Q: Which surface of the target does this binder cover? The target is a DUF4145 domain-containing protein from Enterobacterales, and the binder is an 87-residue minibinder.
Target sequence: MNGDENYKKWARILEPKALKERVISYSIFIASFELLKEIMIGKLERFYLSFGSEDEFVEYRKKVLDRNKSRLYASISWLTEHNALEQSDIETFERLKKIRNKLSHEMFDLIPEADLLNVTDEINTIISFTRKIELWWFYNLDMAIDPDSYPADLDLDEVMPMTVLLLQVMREVALGDEQAAHNMFVEFTRNYKRDHT
Starting binder sequence: MYFFDFDNVEQQLQDIRRFVKSFPSNKSSSPSTIRKLRRVYKKLQKFLDSFEVLLKKDPNSPNSDFYQFKIEKLKKLIKKAEELLEQ

A: It covers a mostly helical face with a strand at one edge. The binder's N-terminal strand pairs with the target strand around M160 and M162, and beyond it lie the target's F188 and N191. Binder helices 1 and 2 run over the target's F51, L141 and I145. Helix 3 crosses F47, Y48 and the acidic residues D55, E56 and E59. Everything here, structures and outcomes alike, is computed by a structural model: plausible, but not measured.

Q: Each variant is compared with the reference, the best design so far. Start with L13 in helix 1, which sits against the target's S50 and F51. True or false: L13→A makes the binder a weaker binder of the target.

A: True; it is predicted to become weaker, so the starting design stays the reference. A13 still reaches F51 but loses S50. The likely reason is size: alanine offers far less greasy surface to F51. Some contacts elsewhere also go, including one between the binder's N63 and the target's W136.

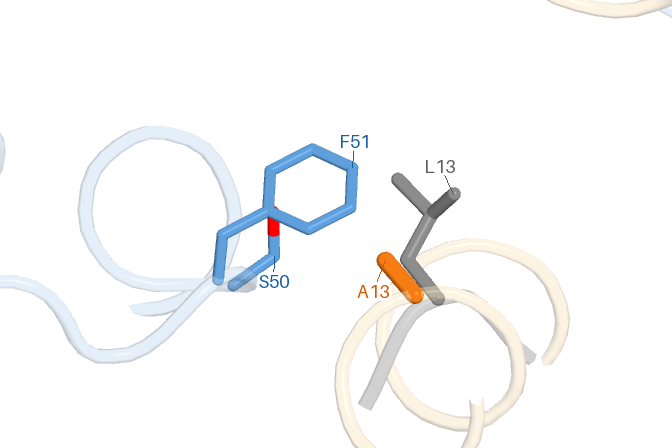
L13→A beside the target's S50 and F51, with the old side chain gray, the new one orange and the target's residues blue. The close-ups each come from a single predicted structure, whose polar contacts are dashed; only those that persist from model to model count as bonds in the text.

Q: N8 is near the start of helix 1, at the margin of the interface by the target's D142. Is the N8→M variant predicted to bind the target more strongly?

A: No, it appears comparable, and the reference is unchanged. N8 makes only a marginal contact with D142, and M8 makes no lasting one. The mutation probably matters little because the position does little at the interface in either form.

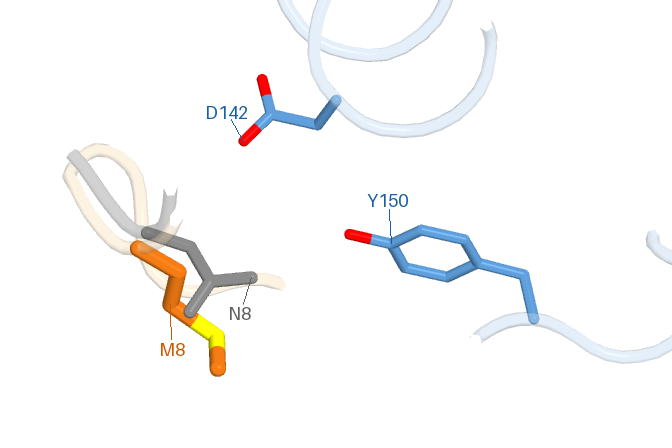
N8→M near the target's D142 and Y150.

Q: Next along helix 1 is V9, which lies on the target's L141, D142 and I145. Claim: the V9→L variant is a better binder than the reference. Agree or disagree?

A: Agree; it is predicted to bind better, and it becomes the new reference. L9 touches the same residues as V9, so the contact list alone doesn't explain the gain. Leucine is larger and just as apolar, which may suit L141 and I145. Elsewhere, the binder's K43 gains a salt bridge with the target's D146.

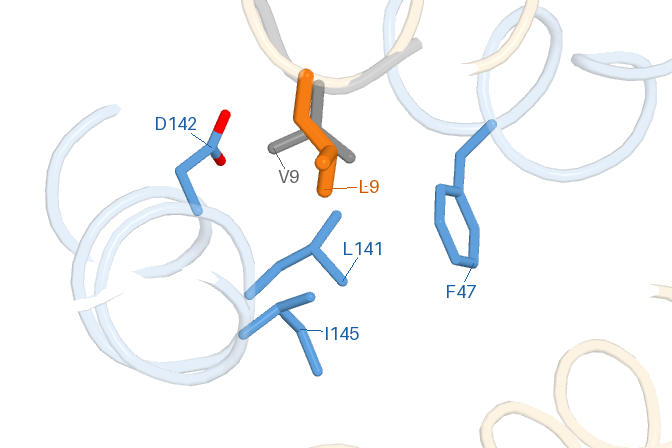
V9→L over the target's F47, L141, D142 and I145.

Q: Q14 is in the middle of helix 1, just grazing the target's S50. Any binding penalty from Q14→P?

A: Yes, a predicted penalty, so the V9→L design remains the reference. P14 actually rests more firmly on S50, but proline is a poor fit inside a helix because its backbone has no N–H to give. A disturbed helix 1 is a reasonable inference: L9 loses D142, and the K43 salt bridge with D146 disappears.

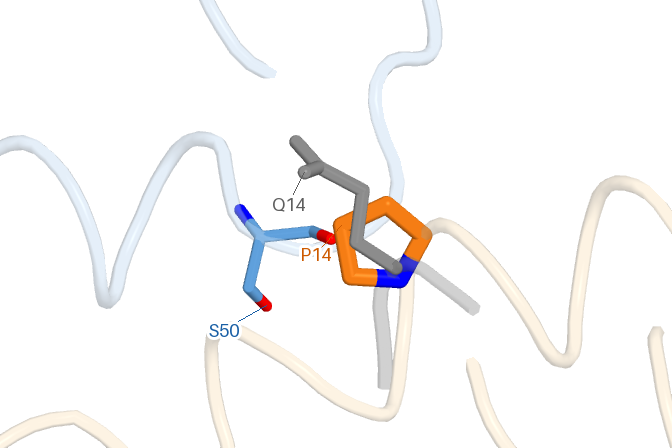
Q14→P next to the target's S50.

Q: In helix 3, F66 reaches into an aromatic patch of the target: F47, Y48, W78 and W137. Is the F66→I variant worth pursuing for binding?

A: Not for binding; the prediction is essentially unchanged, and the reference stays. I66 keeps F47 and Y48 but gives up both tryptophans. Isoleucine is still greasy, which may be enough here, and small contacts gained elsewhere may help offset the loss.

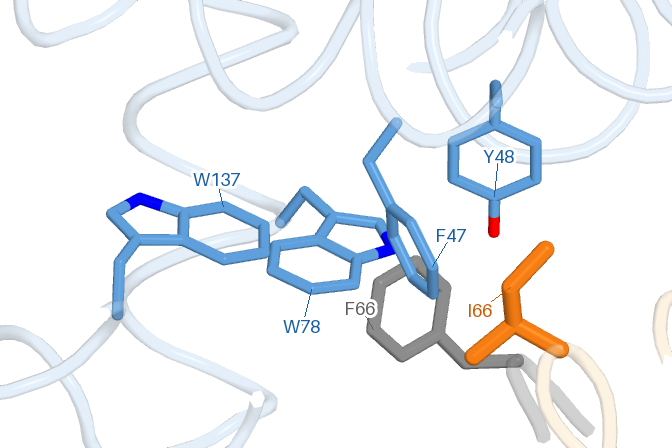
F66→I facing the target's F47, Y48, W78 and W137.

Q: Now two mutations together. Y2, in the N-terminal strand, lies on the target's Y150, P151, L154 and D195, and F66 is as before. True or false: Y2→F with F66→W makes the binder a weaker binder of the target.

A: False; predicted binding barely shifts, and the reference is kept. F2 loses D195 but retains the other contacts and the strand's backbone pairing with E158 and M160. W66 trades Y48 for L141. Both positions stay aromatic, which may be why little changes, though the pair can't show whether two small effects cancel.

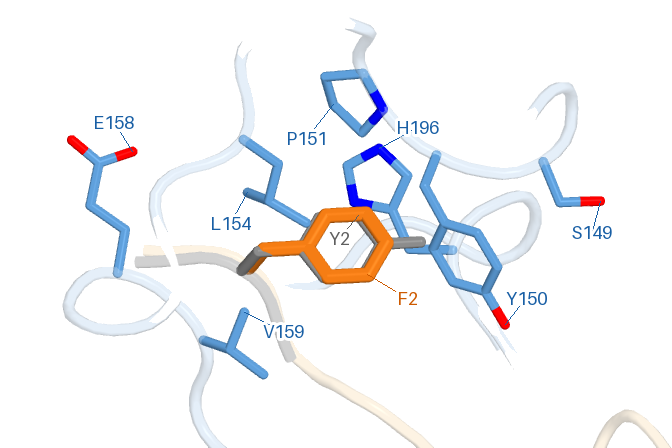
Y2→F near the target's Y150, P151, L154 and H196.

Q: K46 in helix 2 forms a salt bridge with the target's D148. Is the K46→L variant predicted to bind the target more strongly?

A: No, it appears comparable, so the reference doesn't move. L46 loses the salt bridge and only brushes I145. The charge pair probably contributes little to the predicted binding.

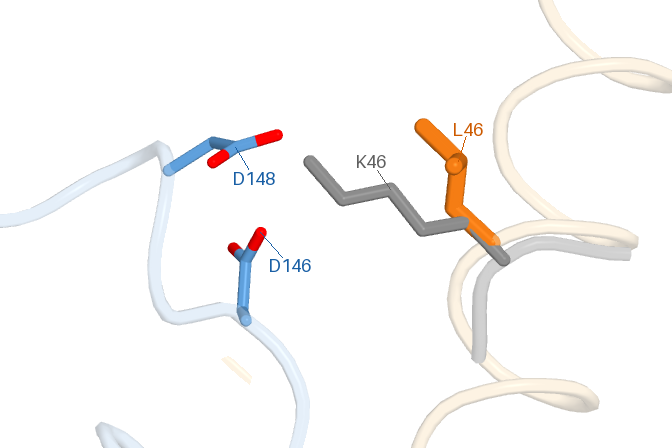
K46→L near the target's D146 and D148.

Q: Another pair. F4, in the N-terminal strand, touches the target's F138, D142 and P161. K73, in helix 3, touches F51, bonds to S53 and forms a salt bridge with D55. Claim: the variant with F4→L and K73→S is a better binder than the reference. Agree or disagree?

A: Agree; it is predicted to bind better, and both mutations are carried forward. L4 keeps F138, gains V159, and leaves D142 and P161, while the backbone pairing with M160 and M162 holds. S73 keeps F51 but loses both polar partners. A smaller apolar side chain may suit the strand edge, but the two mutations were never separated, so neither can be credited.

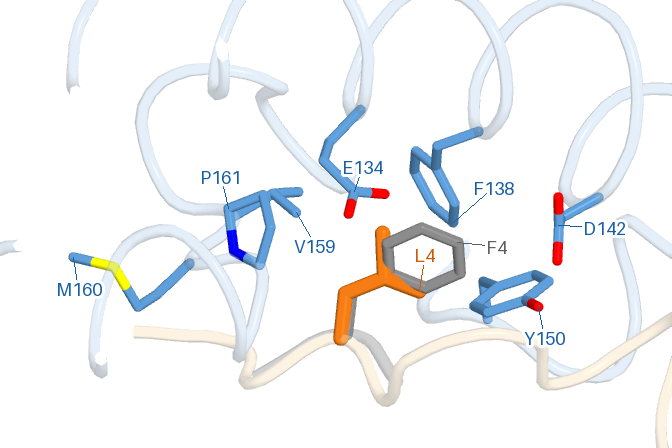
F4→L near the target's F138, D142, V159 and P161.

Q: F3, also in the N-terminal strand, sits among the target's M160, M162, L165, F188, N191 and Y192. Any binding penalty from F3→Y?

A: None, and no bonus either, according to the prediction; the reference stands. Y3 keeps most of those contacts but loses E187 and a backbone hydrogen bond to H196. Tyrosine retains the aromatic ring, which probably preserves most of what the position offers.

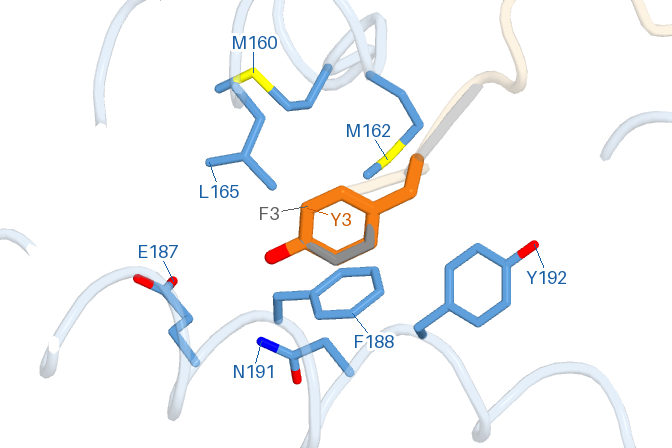
F3→Y among the target's M160, M162, L165, F188 and Y192.

Q: F3 again, this time with F47 in helix 2, which lies against the target's I145 and D146. Is the variant with F3→H and F47→R worth pursuing for binding?

A: No, it is predicted to bind worse, and the reference is kept. H3 loses L165, E187 and F188, though it gains a hydrogen bond to D195. R47 leaves I145 and forms a salt bridge with D146. In both places polar contacts replace greasy ones, which may be a poor trade, but the pair doesn't show which mutation costs more.

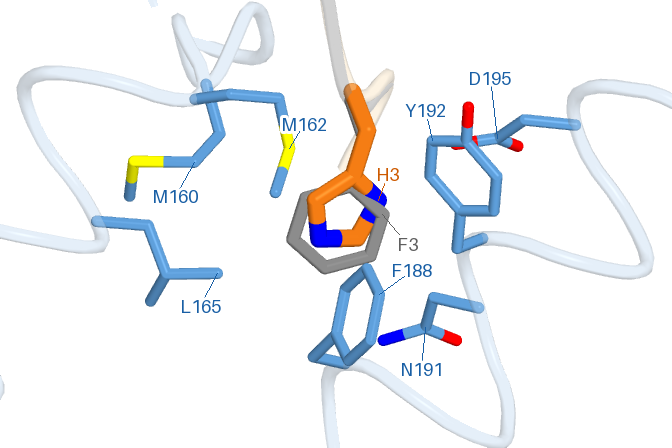
F3→H near the target's M160, L165, F188 and D195.

Q: F69 in helix 3 lies against the target's Y48, E56 and E59. True or false: F69→T makes the binder a weaker binder of the target.

A: False; it is predicted to become a stronger binder, and it is the new reference. T69 keeps Y48 and E59 and lets go of E56. A likely reason is polarity: a large apolar ring gains little beside two acids, and a small polar side chain fits there more easily. The binder's K76 loses a salt bridge with D55, evidently without undoing the gain.

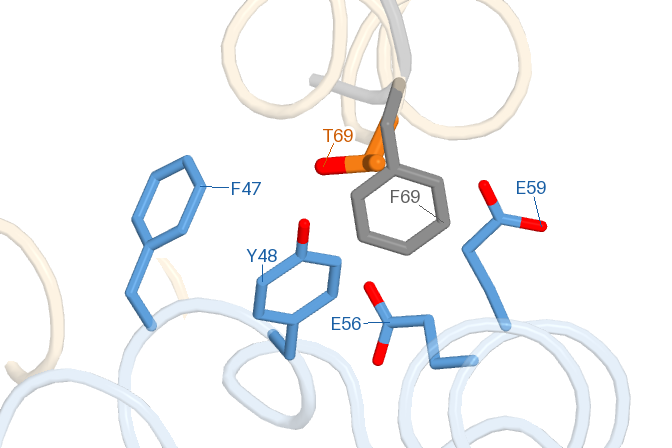
F69→T beside the target's Y48, E56 and E59.

Q: Back to F3, in its largely apolar pocket. Is the F3→E variant predicted to bind the target more strongly?

A: No, it appears to bind far more weakly, so the reference is unchanged. E3 abandons the methionines, L165 and F188, leaving just a hydrogen bond to N191. A negative charge is a poor match for those greasy residues, and the acidic E187 is close by. Neighboring D5 also loses Y192.

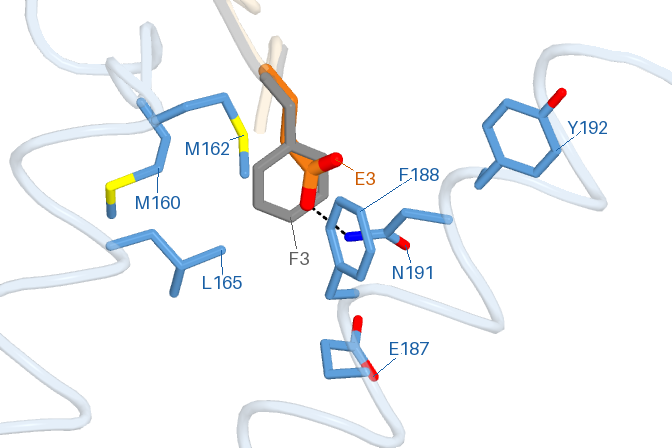
F3→E near the target's M160, M162, L165, E187 and F188.

Q: Take F3→E once more, now with Q11→H in helix 1, where Q11 has no lasting contact with the target. Claim: this variant is a better binder than the reference. Agree or disagree?

A: Disagree; it is predicted to bind far worse, and the reference holds. E3 now keeps only M162 from its old surroundings, and H11 makes no lasting contact either. Since F3→E alone brings a similarly large loss, the charge at position 3 is the likelier cause, and H11 offers no visible rescue.

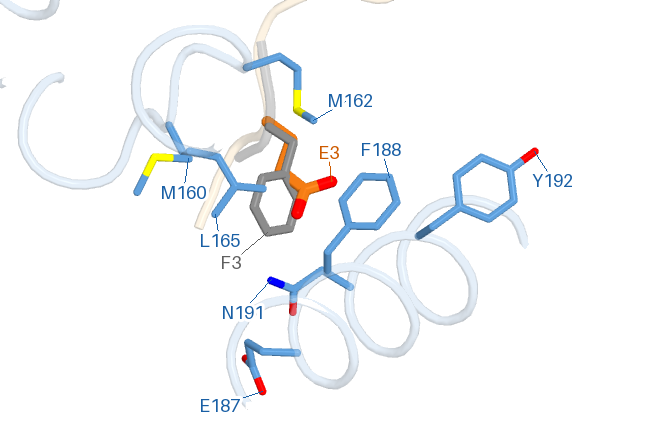
F3→E, from the variant that also carries Q11→H, near the target's M160, M162, L165 and F188.

Q: Return to K46 and its salt bridge with the target's D148. Any binding penalty from K46→R?

A: None predicted, and no bonus; the reference stays. R46 keeps the positive charge, yet its salt bridge is gone and nothing lasting replaces it. As with K46→L, losing this charge pair seems to matter little.

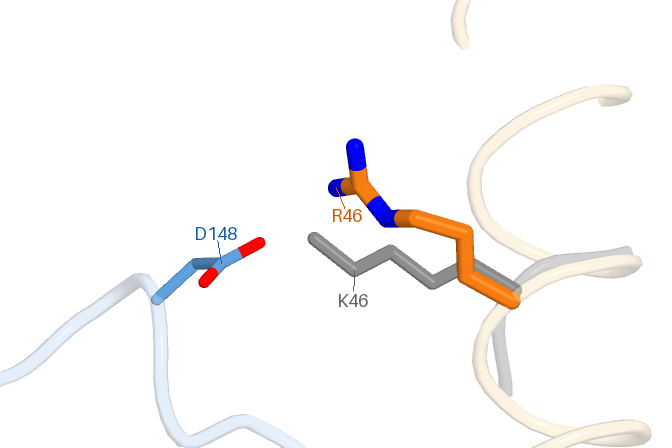
K46→R near the target's D148.

Q: L74 in helix 3 rests on the target's F51. Is the L74→W variant worth pursuing for binding?

A: No, it is predicted to bind far worse, and the reference is kept. W74 still touches F51 and even adds I145, so its own contacts don't explain the drop. Tryptophan is much bulkier, and crowding is a possible cause. At the far end of the interface, F3 loses its backbone hydrogen bond to H196.

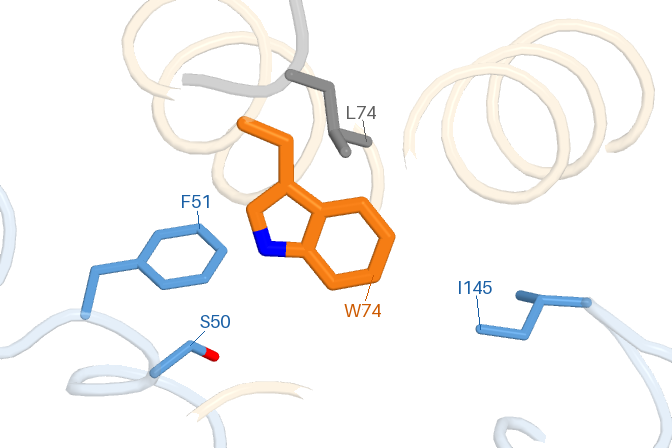
L74→W near the target's S50, F51 and I145.

Q: Last, E10 in helix 1. It forms a salt bridge with the target's K43 and touches R46, F47 and S50, with the acidic D142 close by. True or false: E10→D makes the binder a weaker binder of the target.

A: True; it is predicted to become weaker, and the reference stands. D10 keeps the charge but touches only R46, losing the salt bridge with K43. Aspartate's side chain is shorter, so reach is the likely problem.

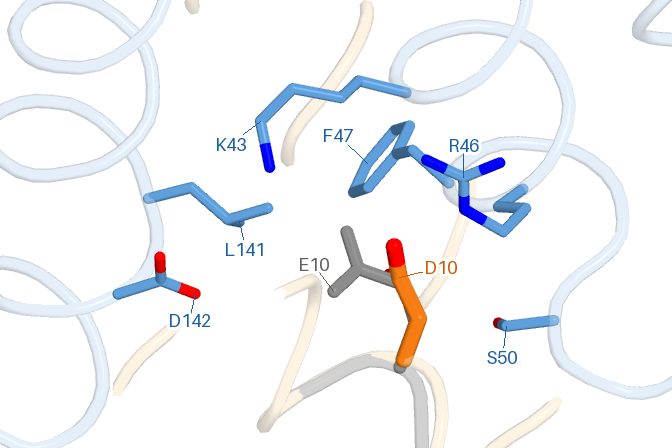
E10→D near the target's K43, R46, F47, S50 and D142.

Q: Which design is the overall best?

A: The F69→T variant, which also carries V9→L, F4→L and K73→S. It is predicted to bind far better than the starting design.
Final binder sequence: MYFLDFDNLEQQLQDIRRFVKSFPSNKSSSPSTIRKLRRVYKKLQKFLDSFEVLLKKDPNSPNSDFYQTKIESLKKLIKKAEELLEQ

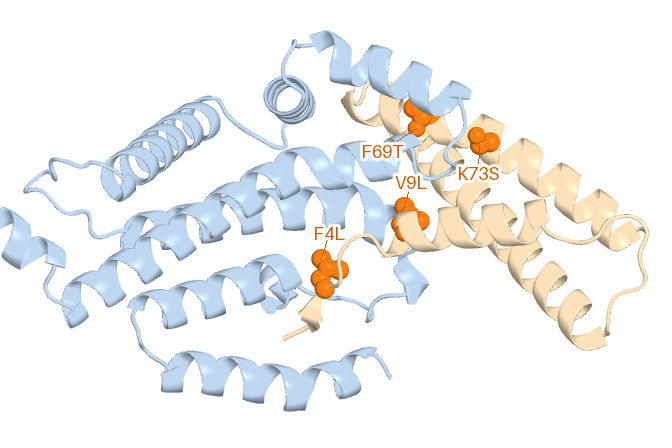
The whole final complex, with the target pale blue, the binder pale orange and the side chains that differ from the start shown as orange spheres.

Q: So what does this target want from a binder?

A: The predictions favor an aromatic side chain at position 3, set among the target's M160, M162, L165 and F188. Phenylalanine and tyrosine look equivalent there, glutamate is strongly disfavored, and histidine is doubtful because it was only tried alongside F47→R.

Along helix 1, they favor leucine at 9 over L141 and I145, leucine at 13 against F51, and glutamate at 10, long enough to reach K43. Proline at 14 is best avoided. In helix 3, leucine at 74 suits F51 where tryptophan does not, and a small polar threonine at 69 suits the surroundings of E56 and E59 better than phenylalanine. Position 66 accepts isoleucine as well as phenylalanine, so an aromatic isn't essential there.

Leucine at 4 and serine at 73 are favored only as a pair. Positions 8 and 46 look permissive, so they are poor places to seek stronger binding. Overall, the predictions favor greasy side chains of the right size on the target's apolar patches, and charge only where it can reach an opposite partner. A new contact alone is no guarantee: P14 and W74 both gain one, and both are predicted to bind worse.